An arginine on a helix of the addiction module toxin RelE stands out at this binding site: the starting nanobody surrounds it with two tyrosines, a leucine and an aspartate.

Target sequence: MTGRRLRIKRRAELDIETVEHYYLGKAGKAVADGAVDAILARVRKLAALEVDYRPGIREGTREYVMDRYPYVLVYRDRAGTVELLRVLHQRAEYFNRRKR

Starting nanobody: QLQLVESGGGLVQPGGSLRLSCEASGFPIKYITMYWYRQAPGKQRELVAFIESDGSTSYADSVKGRFTISRDNAKNTVYLQMNSLRPEDTAIYYCAKLRRRSGIVSDYWGKGTPVTVSS

With each chain numbered sequentially, not by an antibody scheme, that arginine is the target's Arg44. It lies against binder Tyr35 and Leu98, hydrogen-bonds to binder Tyr37 and forms a salt bridge with binder Asp107. Nearby, the target presents nonpolar Leu40 and Ala41, acidic Asp37, and basic Arg42 and Lys45. All structures and binding changes here are computed predictions, not measurements. Each variant adds one mutation to the running best, initially the starting nanobody.

## Variant 1: R100S

R100S, in CDR3, gives a predicted loss. Binder Arg100 forms a salt bridge with target Glu20 and rests against Leu40. The serine variant cannot be placed reliably, so its contacts are unknown, though such a short side chain plausibly reaches neither partner. The starting design remains the running best.

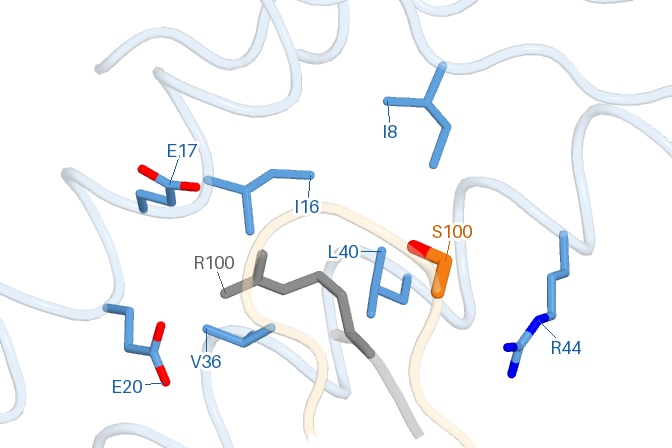
R100S near target Glu20 and Leu40, with the old side chain in gray, the new one in orange and target residues in blue. Dashes in these pictures mark polar contacts in a single prediction; the text follows the consensus of the predictions, so the two can differ.

## Variant 2: V105M

V105M, also in CDR3, is computed to be favorable. Valine touches only target Leu40, whereas methionine also reaches Leu6, Ile8 and Val43. Its longer, flexible side chain seems to suit the nonpolar surface where the target's strand meets the helix. Met105 is carried forward.

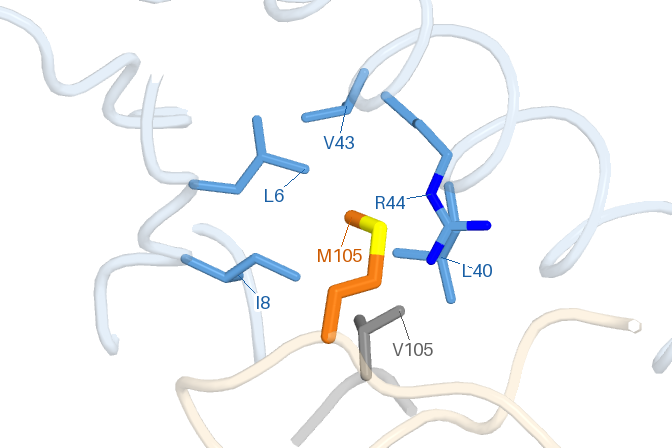
V105M with target Leu6, Ile8, Leu40 and Val43.

## Variant 3: R100Y

R100Y brings a large predicted gain. In the running best, binder Arg100 pairs with target Glu13, Glu17 and Glu20 and touches Ile16 and Leu40. Tyrosine gives up the salt bridges and lies against Ile8, Ile16 and Leu40. Binder Gly103 also loses its backbone hydrogen bond to target Glu13, and binder Met105 its contact with target Val43.

Covering this nonpolar patch with a ring appears to be worth more than the ion pairs, which must compete with water. Tyr100 joins the running best.

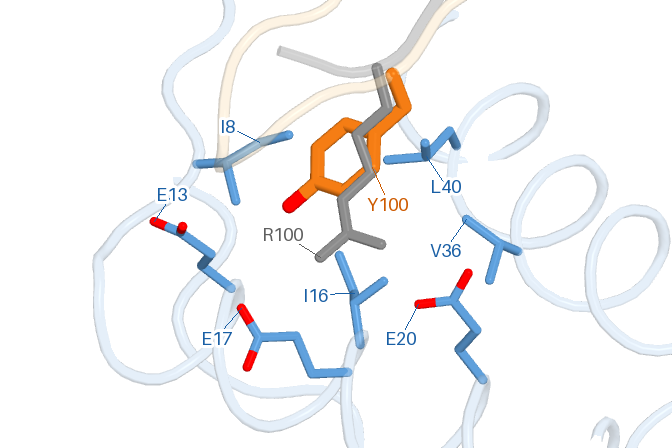
R100Y among target Ile8, Glu13, Ile16, Glu17, Glu20 and Leu40.

## Variant 4: S58F

With S58F in CDR2, the nanobody is expected to be a stronger binder. Serine only grazes target Lys45, while phenylalanine settles against Met1 and Leu49. The ring probably helps by extending the interface onto another hydrophobic patch. Phe58 is kept alongside Tyr100 and Met105.

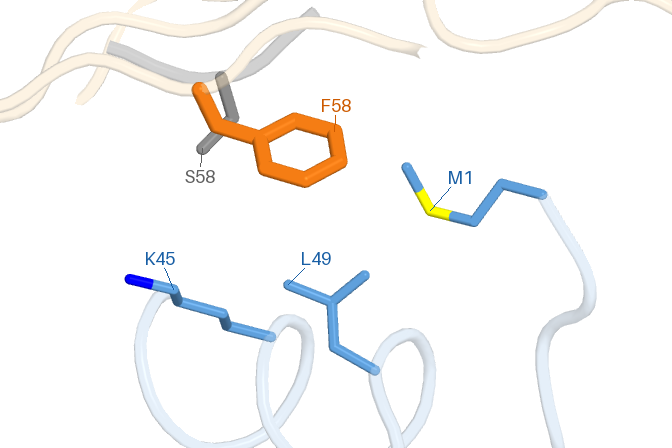
S58F beside target Met1, Lys45 and Leu49.

## Variant 5: Y35P

Y35P, at the end of CDR1, is expected to hurt badly. Tyrosine lies against target Arg44, but proline holds no consistent contact, and the binder's framework Leu47 loses touch with target Met1. Besides removing the ring, proline may disturb the local backbone, since it has no amide hydrogen to donate. The mutation is dropped.

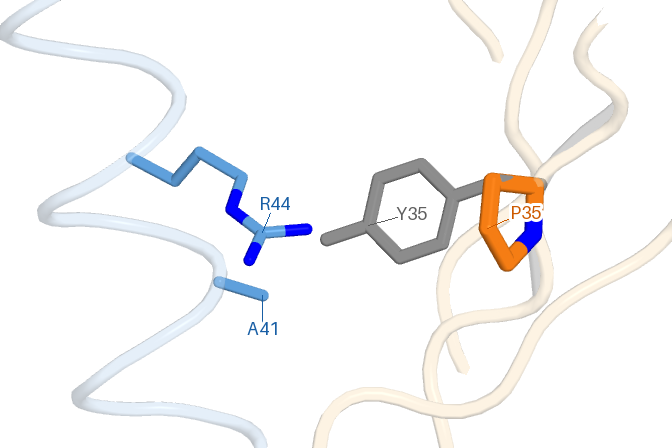
Y35P with target Ala41 and Arg44.

## Variant 6: G103N

G103N, in CDR3, leaves predicted binding about the same. Glycine brushes target Ile8 and Glu13. Asparagine makes fuller contact with Glu13, while binder Tyr100 loses its contact with target Ile8, and these changes may offset each other. The running best keeps Gly103.

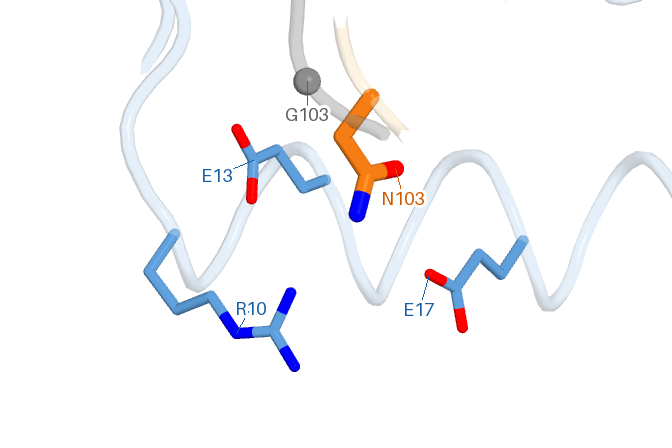
G103N near target Arg10, Glu13 and Glu17.

## Variant 7: L98E

L98E, in CDR3, is computed to be strongly unfavorable. Leucine sits against target Leu40, Ala41 and Arg44, and the glutamate variant has no dependable bound arrangement. Although the arginine could offer a charge partner, a carboxylate is probably costly to bury on this largely nonpolar part of the helix. Leu98 stays.

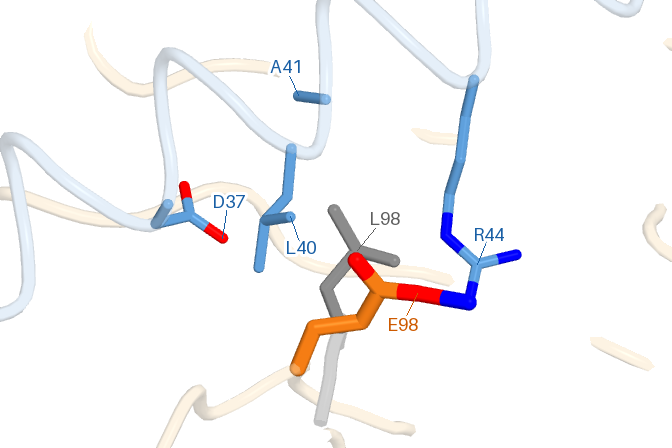
L98E with target Asp37, Leu40, Ala41 and Arg44.

## Variant 8: L98T

L98T produces a predicted loss, less severe than that of L98E. Threonine still touches target Leu40 and forms a hydrogen bond to Arg44, but it lacks leucine's packing against Ala41 and Arg44. The polar bond apparently cannot replace that hydrophobic bulk, and the running best is unchanged.

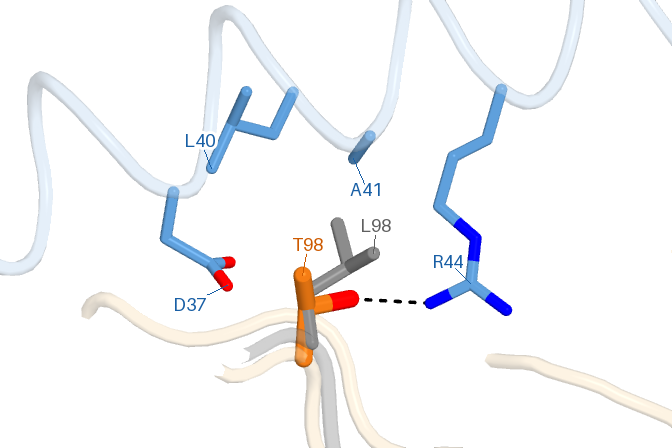
L98T beside target Leu40, Ala41 and Arg44.

## Variant 9: D107F

D107F, in CDR3, is computed to be roughly neutral. Aspartate's salt bridge with target Arg44 gives way to a ring resting on the same residue, and binder Leu47 loses contact with target Met1. Arginine can partner both carboxylates and aromatic rings, which may explain the even trade. Asp107 is retained.

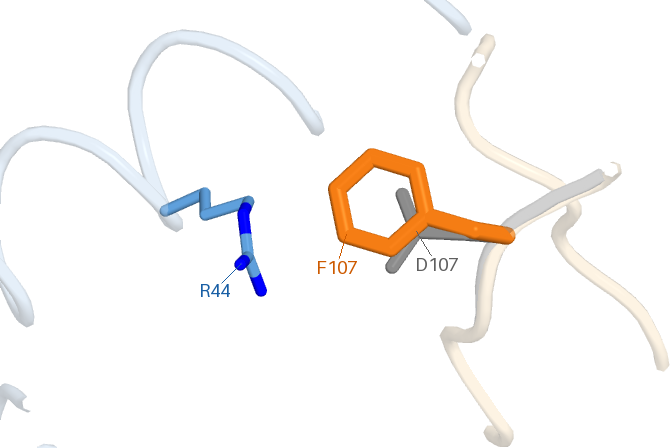
D107F next to target Arg44.

## Variant 10: I32H

I32H, in CDR1, is expected neither to help nor to hurt. Isoleucine touches target Asp37. Histidine keeps that contact, adds a hydrogen bond to it and also reaches Asp33. The new interactions may only repay the cost of stripping water from these polar groups. The mutation is not carried forward.

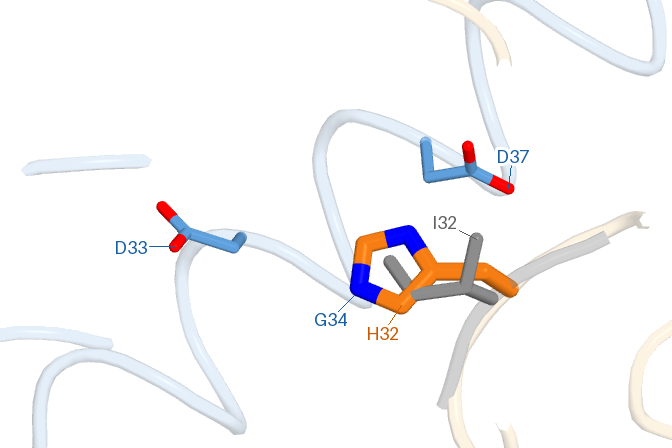
I32H with target Asp33, Gly34 and Asp37.

## Variant 11: M105Y

The M105Y variant is expected to be a much weaker binder. In the running best, Met105 contacts target Leu6, Leu40 and Arg44, whereas tyrosine contacts Ile8 and Leu40. Binder Tyr100 meanwhile exchanges target Ile8 for Val36. The two rings may compete for space around Ile8, while flexible methionine fits beside Tyr100 and reaches Leu6. Met105 stays.

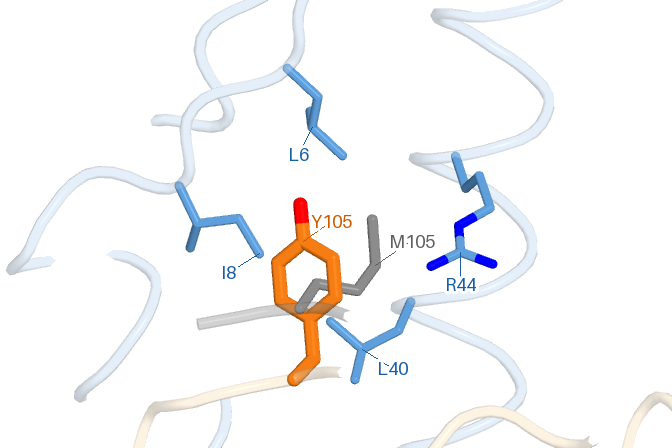
M105Y among target Leu6, Ile8, Leu40 and Arg44.

## Variant 12: S102G

S102G, in CDR3, makes no appreciable difference to predicted binding. Serine and glycine both make only glancing contact with target Glu13, which suggests that this side chain contributes little to the interface. The running best keeps Ser102.

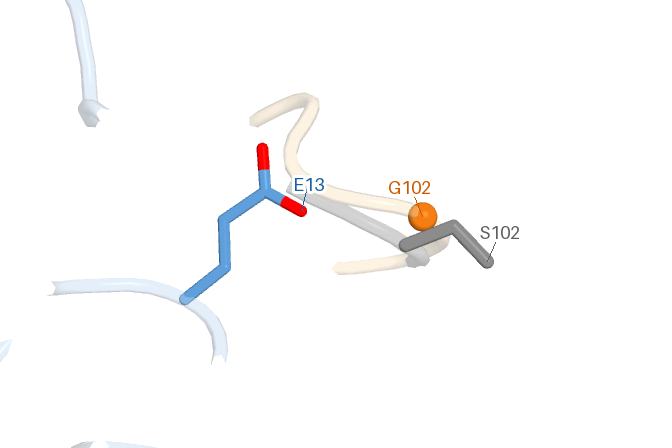
S102G near target Glu13.

## Variant 13: E52W

A large predicted loss follows E52W in CDR2. Glutamate forms salt bridges with target Arg42 and Lys45, while tryptophan merely leans on Lys45. A hydrogen bond gained between binder Thr33 and target Asp37 does not compensate. This basic patch seems to need an opposite charge, although tryptophan's bulk could also contribute to the loss. Glu52 is retained.

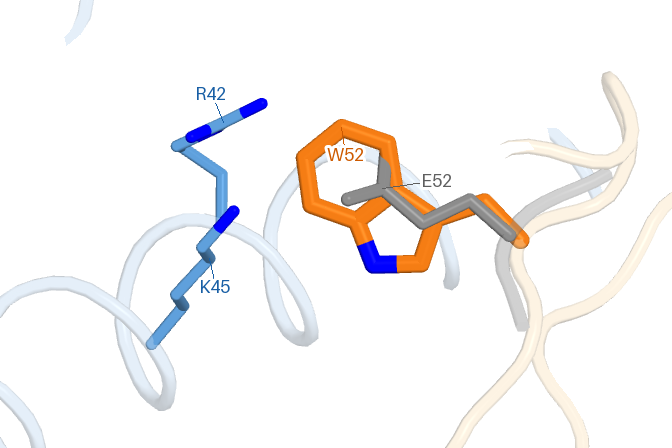
E52W with target Arg42 and Lys45.

## Variant 14: F58Y

F58Y is computed to be about as favorable as the running best. Phenylalanine touches target Met1 and Leu49, and tyrosine keeps only Leu49. An aromatic ring against Leu49 may therefore supply most of this position's benefit, with no evident advantage from the hydroxyl. Phe58 remains.

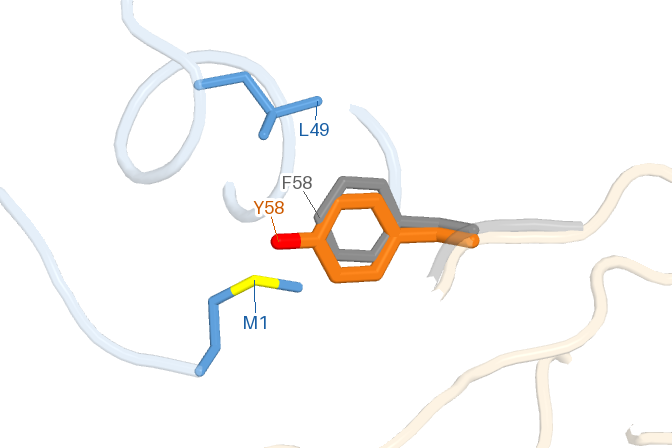
F58Y beside target Met1 and Leu49.

## Variant 15: I32L

I32L is expected to hurt considerably. Isoleucine rests on target Asp37, but with leucine the position of the binder becomes uncertain. The contacts do not explain why an isomer fares so poorly when histidine is tolerated, though an effect on the shape of CDR1 is possible. Ile32 stays.

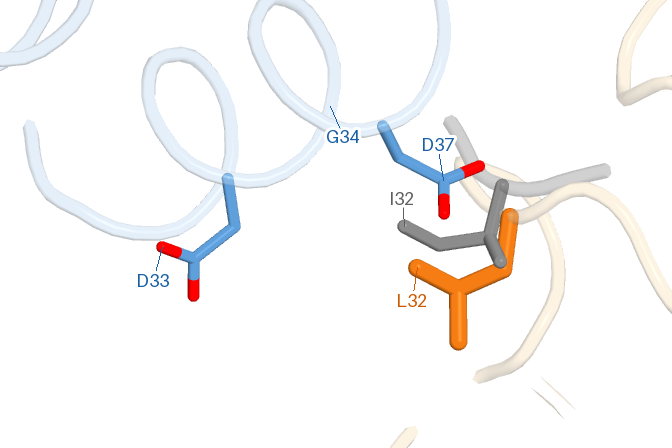
I32L near target Asp33, Gly34 and Asp37.

## Variant 16: Y35I

Y35I is computed to be highly unfavorable. Isoleucine scarcely reaches target Arg44, where tyrosine makes close contact, and binder Leu47 again parts from target Met1. Binder Thr33 gains a hydrogen bond to target Asp37 and binder Glu52 a contact with target Ala41, without making up the deficit. Together with Y35P, this suggests that the ring's reach to Arg44 matters. Tyr35 is kept.

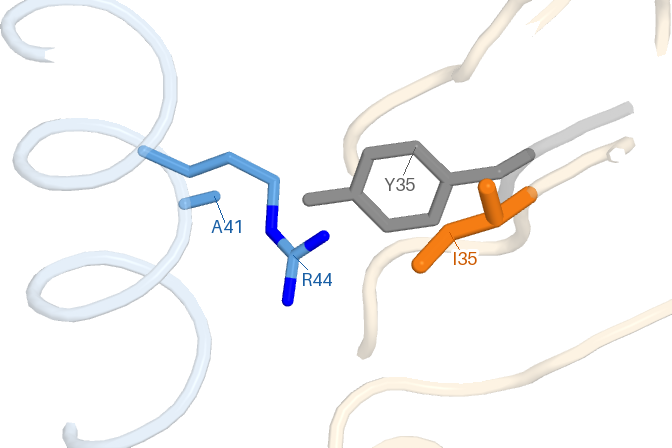
Y35I beside target Ala41 and Arg44.

## Variant 17: Y100R

Y100R, which restores the starting residue, gives a large predicted loss. Arginine regains the salt bridge with target Glu20 and still touches Leu40, but gives up tyrosine's contacts with Ile8 and Ile16. Binder Thr33 also gains a hydrogen bond to target Asp37. The result mirrors R100Y, now with Phe58 present, and supports a preference for nonpolar coverage here. Tyr100 stays.

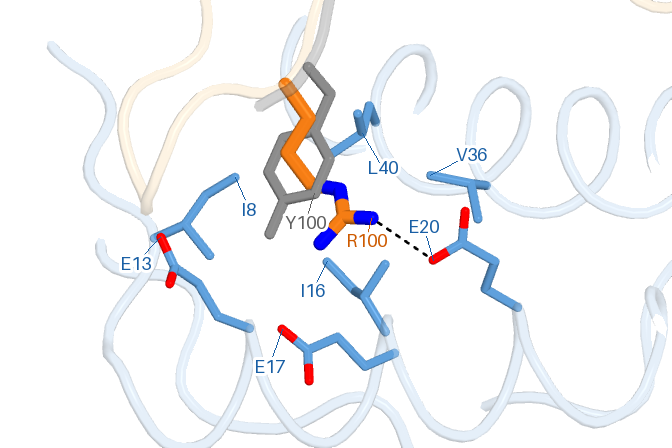
Y100R with target Ile8, Ile16, Glu20 and Leu40.

## The final design

The overall best carries S58F, R100Y and V105M. It is expected to be a much stronger binder than the starting nanobody, and its interface is predicted with confidence.

Final sequence: QLQLVESGGGLVQPGGSLRLSCEASGFPIKYITMYWYRQAPGKQRELVAFIESDGSTFYADSVKGRFTISRDNAKNTVYLQMNSLRPEDTAIYYCAKLRYRSGIMSDYWGKGTPVTVSS

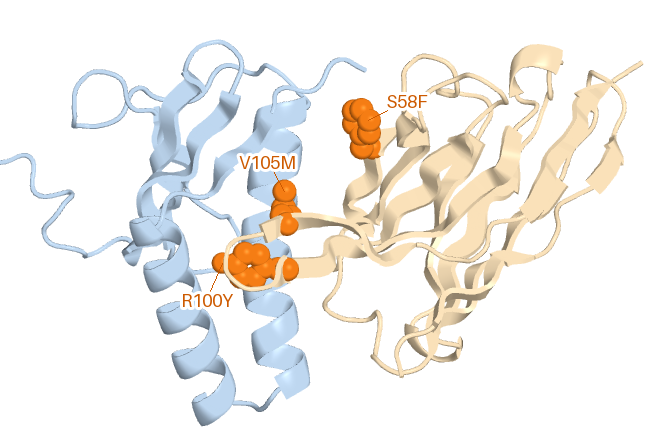
The whole final complex, with the target in pale blue, the binder in pale orange and the side chains introduced by S58F, R100Y and V105M as orange spheres.

## What this target wants from a binder

The predictions favor a CDR3 that covers the hydrophobic surface around target Leu40. Binder position 98 does best with leucine against Leu40, Ala41 and Arg44, position 100 with an aromatic ring reaching Ile8 and Ile16, and position 105 with a long, flexible nonpolar side chain reaching Leu6. An aromatic residue at binder position 58, either phenylalanine or tyrosine, extends the interface to target Leu49.

The charged parts of the target each have their own predicted preference. Arg42 and Lys45 favor glutamate at binder position 52. Target Arg44 favors tyrosine at binder position 35 and accepts either aspartate or phenylalanine at 107. In the final model, binder Asp54 also pairs with target Arg68, and the backbone of binder Thr33 bonds to target Asp37, though neither position is varied.

The predictions argue against small polar or charged residues at binder positions 98 and 100, tyrosine at 105, tryptophan at 52, loss of the ring at 35, and even the conservative change to leucine at 32. Extra polar contacts at 32 and 103 bring no computed benefit. Every predicted gain comes with a side chain fitting onto nonpolar target surface, while the acidic partner of the basic patch stays in place.